Side-chain replacements in a nanobody against superinfection exclusion protein

Target, superinfection exclusion protein: MSKLRISHHPQVPCKAFHVEVSDLDEAIKVRNILVNYDLFQFENRIKPDYANMTTLEEYDEEEGDWIQWYNEDGLDFDEYLRELHQEGEE

Starting binder, a nanobody (VHH): QWQLVESGGGLVQAGGSLRLSCTASGFKHRLLGMGWYRQTAGNEREWVAFIWSNGRTHYADSVKGRFTISRDNAKNTVYLQMNSLKPEDTAVYYCAAYRPSSSDPAHWGQGTPVTVSS

Predicted starting complex, target first:
Amino acid sequence: MSKLRISHHPQVPCKAFHVEVSDLDEAIKVRNILVNYDLFQFENRIKPDYANMTTLEEYDEEEGDWIQWYNEDGLDFDEYLRELHQEGEE
Amino acid sequence: QWQLVESGGGLVQAGGSLRLSCTASGFKHRLLGMGWYRQTAGNEREWVAFIWSNGRTHYADSVKGRFTISRDNAKNTVYLQMNSLKPEDTAVYYCAAYRPSSSDPAHWGQGTPVTVSS
Repeated sequence: MSKLRISHHPQVPCKAFHVEVSDLDEAIKVRNILVNYDLFQFENRIKPDYANMTTLEEYDEEEGDWIQWYNEDGLDFDEYLRELHQEGEE
Repeated sequence: QWQLVESGGGLVQAGGSLRLSCTASGFKHRLLGMGWYRQTAGNEREWVAFIWSNGRTHYADSVKGRFTISRDNAKNTVYLQMNSLKPEDTAVYYCAAYRPSSSDPAHWGQGTPVTVSS
């Protein structure tokens, strides 16, 4: 099983914040927490703005690096979540 | 070989418009996003505009309402439409691309100079 991590850019430009996750369900939960925390900080004037992006990465042993995760249909994490939302409307 | 190629810079009068382009080539994987930065002599590079792979756009306050970033996914090209230009917009404009495996832009272009005369 490949290693997975959430990579979160809370603002541009900035370094990504990483969180290792064990599966897709945990990835979704972590992503939601980070996005909601950015909004909380903005609304409470802790930061003046934000321009976030959250991705899911998997470690590629051949590349020796993290690469973007894709599902069976070739969708990245953001595309997968968008389709999931449309199908479930939830 | 990875490349970012900017074009569209030049000399323009205040109030005028320019359209910058940046084409990314040689990447194996889809980019997280592309954007524009600018730099004047003796200063740090300043973020201007950014478009994520999902189409979301973001702008620095100094350019909101005047600049528009857009993307042609089929060509891996990003555009910056700069309207109502001011002398303060004079800078070298750099294209940058973000990769999944890095918190920094994976590659910078050579820069395209923009001069706005009063």

The site spanned target strands bearing His9, Met53, Thr55, Glu57, Asp65 and Gln68, loops around Val12, Ala51 and Tyr70, and an acidic stretch at Asp76, Asp78 and Glu79. Residues are numbered sequentially along each chain, without an antibody numbering scheme. Every structure and outcome here was computed, and none was measured in a laboratory. Each candidate was made from, and compared with, the best design so far.

When F50M and W52M were applied to the starting binder, predicted binding went down sharply. In CDR2, Phe50 had rested against target Val12, and Trp52 against target His9, Val12 and Met53. The candidate could not be placed reliably on the target. Flexible methionines probably substituted poorly for broad aromatic rings, though the effects of the two replacements could not be separated.

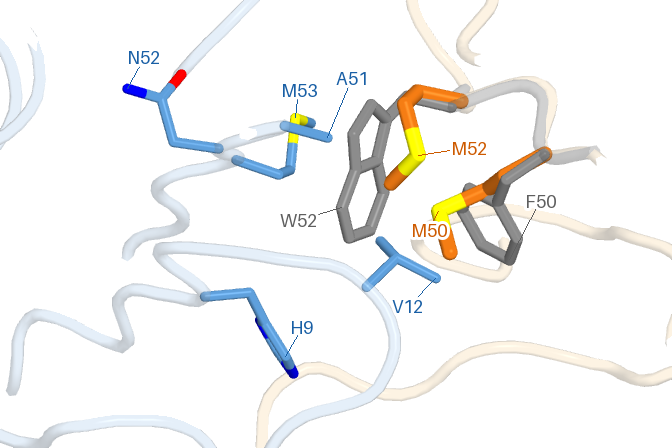
W52M and F50M laid onto the earlier pose, with old side chains gray, new ones orange, and target residues including His9, Val12 and Met53 blue. Throughout, dashed lines are the polar contacts of just the one model drawn; a bond that most other predictions lack is treated as absent in the text.

Computationally, the binder carrying W52Y, N54Y and S103M bound far less favorably than the starting design. Near Trp52, binder Asn54 had contacted target Met53 and hydrogen-bonded to Asp78, while Ser103 in CDR3 only grazed target Lys15 and Ala16. No dependable pose emerged. The CDR2 replacements seemed the likelier cause, since they reshaped a closely fitted surface.

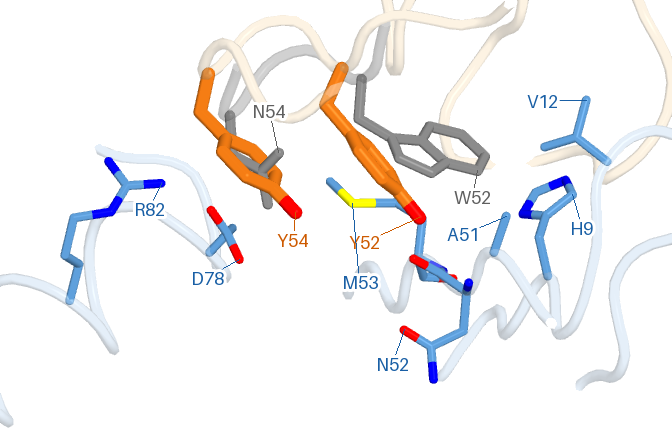
W52Y and N54Y laid onto the earlier pose, near target His9, Val12, Met53 and Asp78.

Next, F50W and P100S were examined, and predicted binding was essentially unaffected. Tryptophan lay against target Val12 as phenylalanine had. In CDR3, serine gave up proline's packing against target Glu57 and Gln68, but the neighboring binder Ser101 gained hydrogen bonds to target Ser7 and Glu57. Gains and losses may have cancelled, and the starting design was retained.

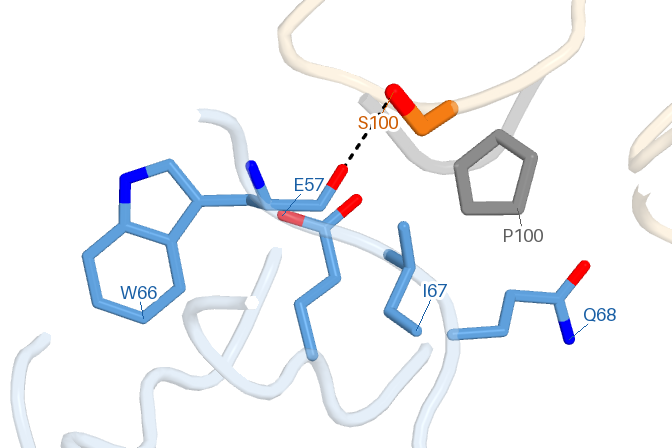
P100S beside target Glu57, Trp66, Ile67 and Gln68.

The predicted affinity of the T57A and H58N candidate rose above that of the starting design. In CDR2, His58 had leaned on target Ala51, whereas Asn58 hydrogen-bonded to target Gln11 and the Val12 backbone. Ala57 brushed target Val12 and Ala51, where threonine had made no lasting contact. Binder Trp52 and Asn54 gained hydrogen bonds to the target backbone at Ala51 and Asn52, respectively, although Asn54 lost its bond to target Asp78. Binder His29 also took over from Arg30 against target Tyr70. The smaller side chains may have let CDR2 settle against the target backbone, and both replacements were carried forward.

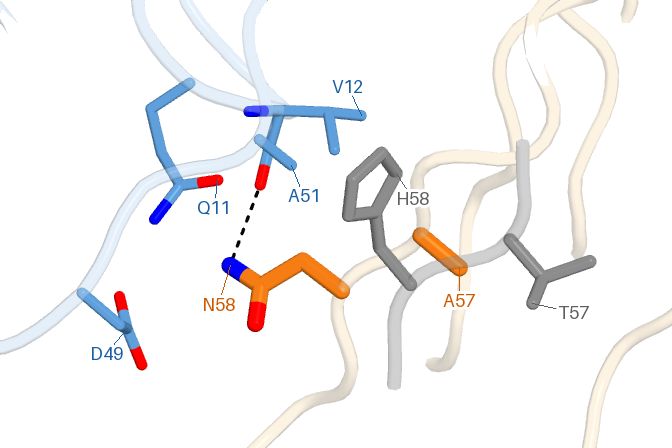
H58N and T57A with target Gln11, Val12, Asp49 and Ala51.

With L32F and S102F applied to this new design, modelled binding fell steeply. Leu32 in CDR1 had nestled against target Thr55 and Gln68, and Ser102 in CDR3 had hydrogen-bonded to target Asp65. The candidate had no convincing placement. Crowding by either ring, or loss of the serine hydroxyl, could have been responsible.

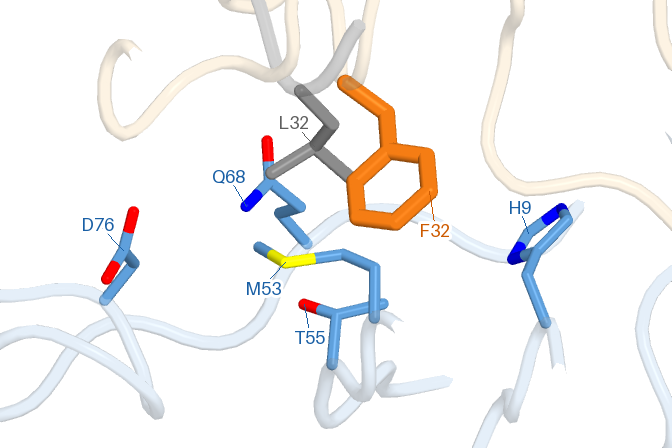
L32F among target His9, Met53, Thr55 and Gln68.

In the computation, the binder carrying W52S and A57Q bound much less well than the best design so far. Serine was too small to reproduce Trp52's coverage of target His9, Val12 and Met53, and glutamine added bulk where Ala57 had just reached target Val12 and Ala51. With the pose unresolved, loss of the indole ring was only the most plausible explanation.

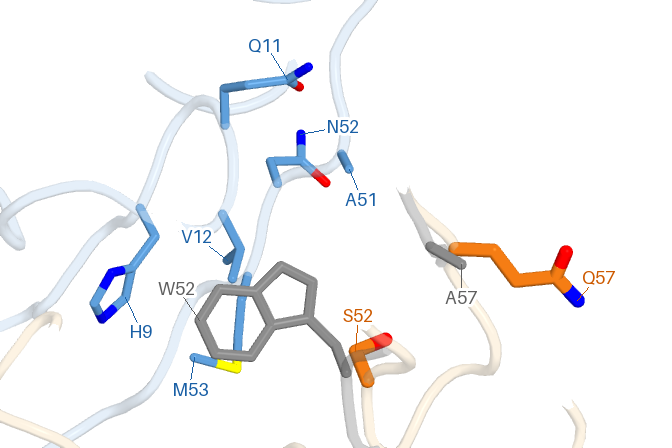
W52S and A57Q near target His9, Val12, Ala51 and Met53.

N54L was examined alone, and it greatly diminished predicted binding. Binder Asn54 had touched target Met53 while hydrogen-bonding to the backbone of target Asn52. Leucine is similar in size but its side chain cannot form that bond, and no reliable complex was obtained. The position therefore appeared to need its polar amide despite the hydrophobic neighbor.

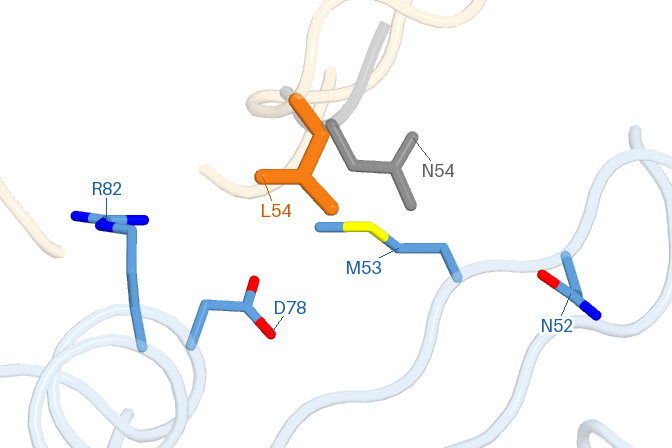
N54L with target Asn52, Met53, Asp78 and Arg82.

The expected affinity of the L32S and R56F candidate sank below that of the best design so far. Binder Ser32 only skimmed target Met53 and Thr55, where leucine had packed against Thr55 and Gln68. In CDR2, Phe56 kept arginine's contact with target Ala51 but lost its hydrogen bonds to Asn52. Bonds from binder Tyr98 to target His9 and from binder Ser102 to target Asp65 were also lost, and new contacts elsewhere apparently did not compensate.

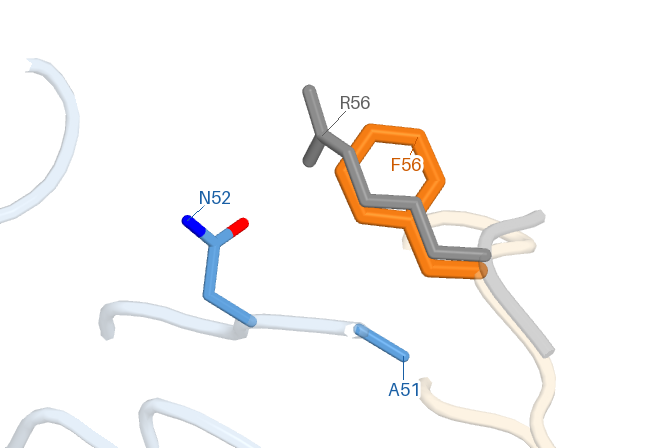
R56F beside target Ala51 and Asn52.

Once R30N and S103T were applied, predicted binding dropped a long way. In the best design so far, Arg30 of CDR1 formed salt bridges with target Asp76, Asp78 and Glu79, despite the like charge of target Arg82 nearby. Binder Ser103 hardly reached target Asp65. The candidate's position was uncertain, but removing a positive charge from the acidic patch seemed the more damaging change.

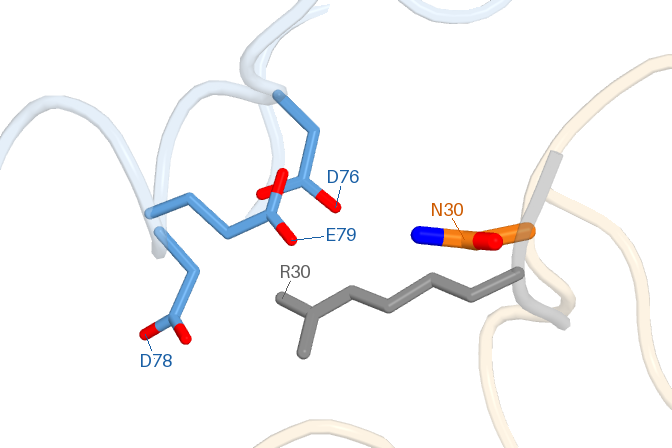
R30N laid onto the earlier pose, facing target Asp76, Asp78 and Glu79.

As modelled, the binder carrying R30K and S102R bound less favorably than the best design so far. Lys30 kept a salt bridge only to target Glu79, and Arg102 lost serine's hydrogen bonds to target Asp65 without finding a steady partner. Binder His29 also left target Tyr70, and binder Asn58 lost its bond to target Gln11. Positive charge alone seemed insufficient, perhaps because lysine cannot span neighboring carboxylates as arginine's broad guanidinium group can.

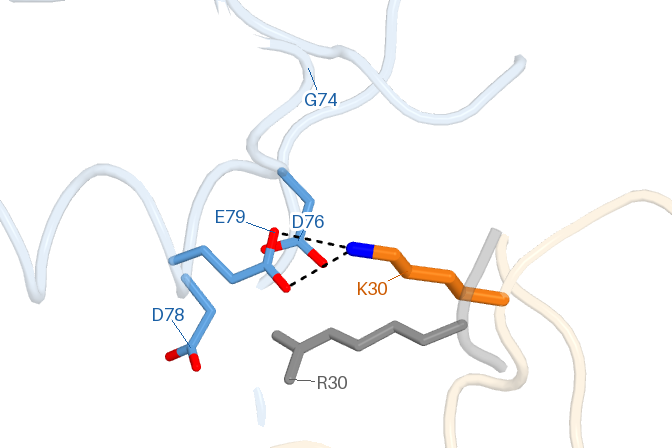
R30K with target Gly74, Asp76, Asp78 and Glu79.

The next replacement examined was H29V, which severely weakened predicted binding. His29 in CDR1 had lain against target Tyr70, and the valine candidate gave no trustworthy pose. A short, branched side chain probably could not replace the flat imidazole against the tyrosine ring, although it might also have altered the loop's shape.

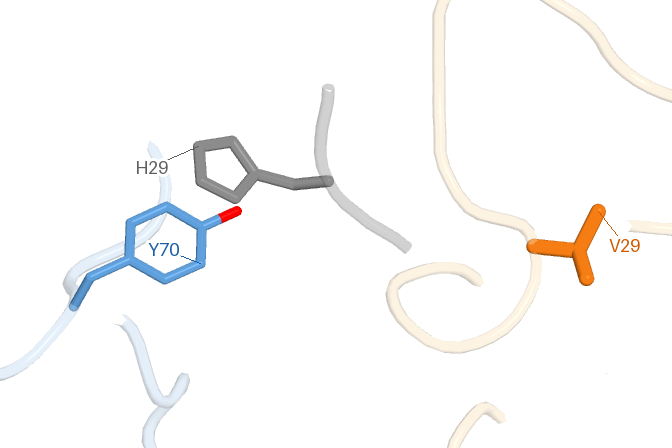
H29V laid onto the earlier pose beside target Tyr70.

The computed affinity of the H29M and W52F candidate sank far below that of the best design so far. Methionine removed the ring facing target Tyr70. Phenylalanine offered target His9, Val12 and Met53 a smaller surface than tryptophan, with no side-chain donor for the backbone of target Ala51. No clear binding arrangement was found, and either loss could have contributed.

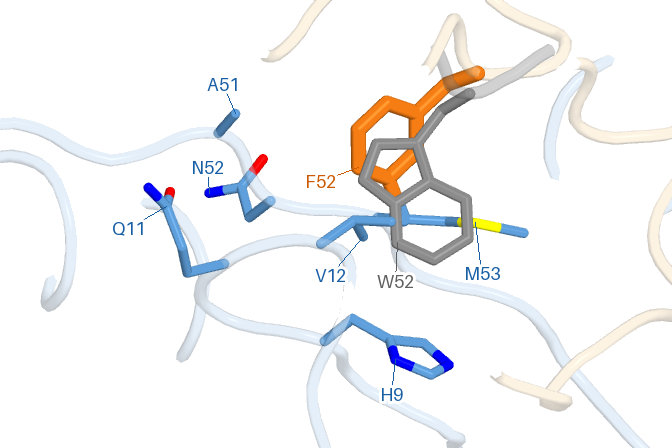
W52F among target His9, Val12, Ala51 and Met53.

When S101G was applied to the binder, predicted binding went up. Ser101 in CDR3 had hydrogen-bonded to target Asp65, whereas glycine used its backbone to bond to target Glu57. Binder Ser103 gained packing against target Lys15, while binder Ser102 lost a bond to Asp65. Glycine's small size and flexibility may have brought the main chain closer to Glu57. The replacement was carried forward.

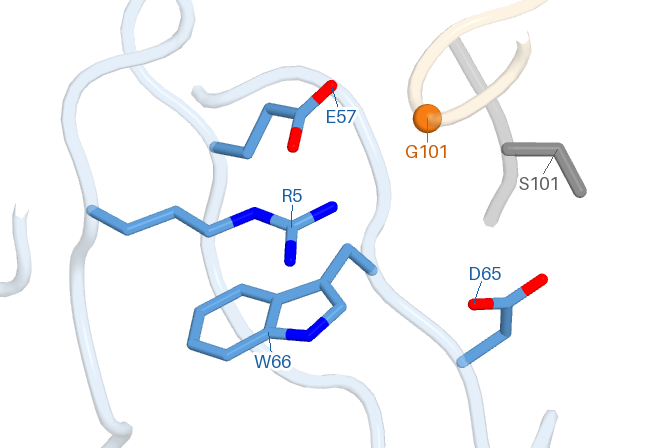
S101G with target Arg5, Glu57, Asp65 and Trp66.

Computationally, the binder carrying D104Y bound unfavorably compared with the best design so far. Asp104 in CDR3 had no stable target partner. Tyrosine settled against target Lys15, but binder Ser103 lost its own contact there, and binder His29 gained a hydrogen bond to target Tyr70. These contacts did not readily explain the decline.

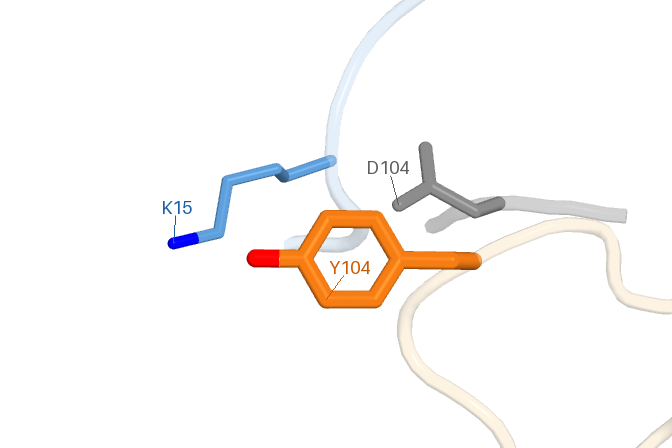
D104Y beside target Lys15.

R56N, P105D and A106F were examined together, and they enhanced predicted binding. Binder Asn56 preserved arginine's packing against target Ala51 and hydrogen bond to Asn52, and added a bond to the Asn52 backbone. Positions 105 and 106 in CDR3 made no sustained target contact before or after. Binder Ser102 regained hydrogen bonding to target Asp65, while binder Asn58 lost its bond to the target Val12 backbone and binder Ser103 left target Lys15. The short amide plausibly suited the Asn52 loop, but indirect effects through CDR3 could not be excluded. All three replacements were kept.

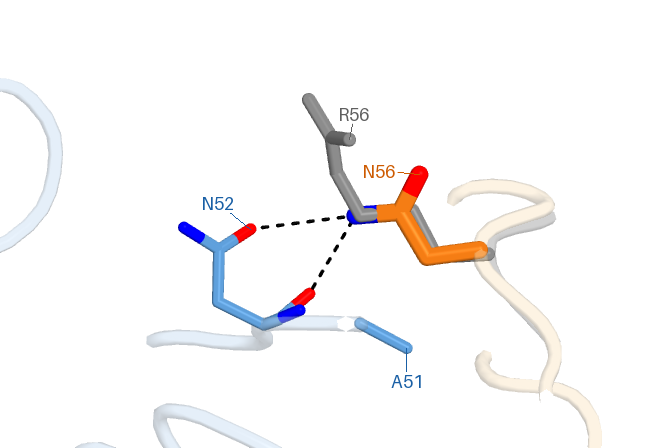
R56N next to target Ala51 and Asn52.

The predicted affinity of the H29M, R30H and N58H candidate fell far below that of the best design so far. Binder Met29 lost contact with target Tyr70, and His30 only grazed target Asp76 and Glu79 in place of arginine's salt bridges. Binder His58 still hydrogen-bonded to target Gln11 and added packing against Gln11 and Val12, so the damage probably arose in CDR1.

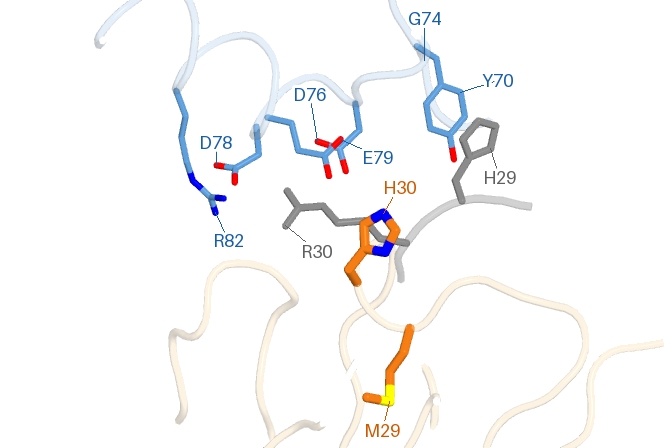
R30H and H29M near target Tyr70, Asp76, Asp78 and Glu79.

With R30N, F50R and P100N applied, modelled binding went down heavily. Binder Asn30 traded the salt bridges for a hydrogen bond to target Tyr70. Arg50 bonded to the backbone of target Pro10 instead of covering Val12, and Asn100 made only glancing contacts where proline had rested on target Gln68. The pose shifted, costing binder Trp47 its contact with target Val12, and binder Trp52 and Asn56 hydrogen bonds to target Ala51 and Asn52. The new polar contacts apparently could not repay the lost packing and charge pairing.

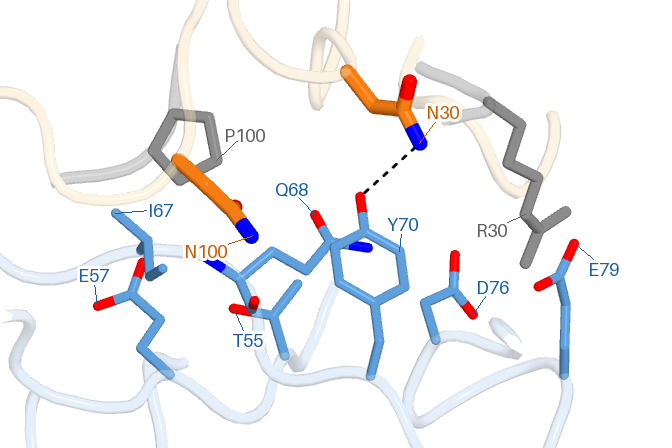
P100N and R30N with target Glu57, Gln68, Tyr70, Asp76 and Glu79.

The best design overall carried R56N, T57A, H58N, S101G, P105D and A106F. It was predicted to bind far better than the starting design, with a confidently modelled interface.

Final sequence: QWQLVESGGGLVQAGGSLRLSCTASGFKHRLLGMGWYRQTAGNEREWVAFIWSNGNANYADSVKGRFTISRDNAKNTVYLQMNSLKPEDTAVYYCAAYRPGSSDDFHWGQGTPVTVSS

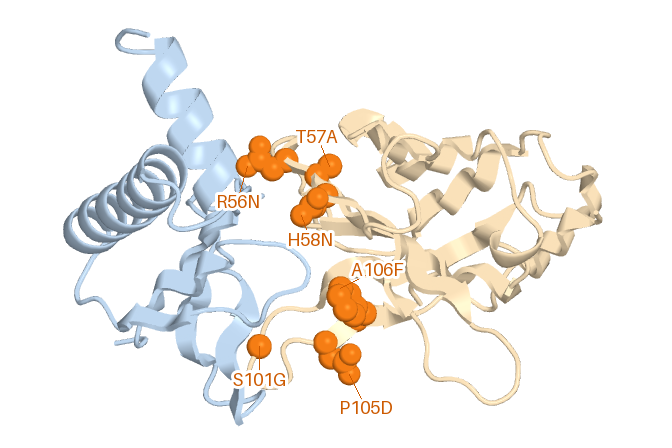
The final complex, with the target pale blue, the binder pale orange and side chains that differ from the start as orange spheres.

Taken together, the predictions favored aromatic cover over target His9, Val12, Pro13 and Met53, supplied by binder Trp47, Phe50, Trp52 and Tyr98. Every candidate that replaced Trp52 fared far worse, though none changed it alone, while position 50 accepted tryptophan in one paired replacement. Beside this core they favored short amides, with binder Asn54 and Asn56 bonding to target Asn52 and binder Asn58 to target Gln11. Framework Lys64 added a salt bridge to target Asp49 but was never varied.

In CDR1 the predictions favored histidine at 29 against target Tyr70, arginine at 30 for the acidic patch, and leucine at 32 against target Thr55 and Gln68. In CDR3, next to Pro100 on target Gln68, they favored glycine at 101 and a serine at 102 able to bond to target Asp65. Among these preferences, single replacements directly supported His29, Asn54 and Gly101, while the rest were inferred from combined replacements or contacts. The changes the predictions argued against were shrinking the aromatic core, exchanging hydrogen-bonding side chains for hydrophobic ones, giving up Arg30, and adding bulk at binder positions 102 or 104.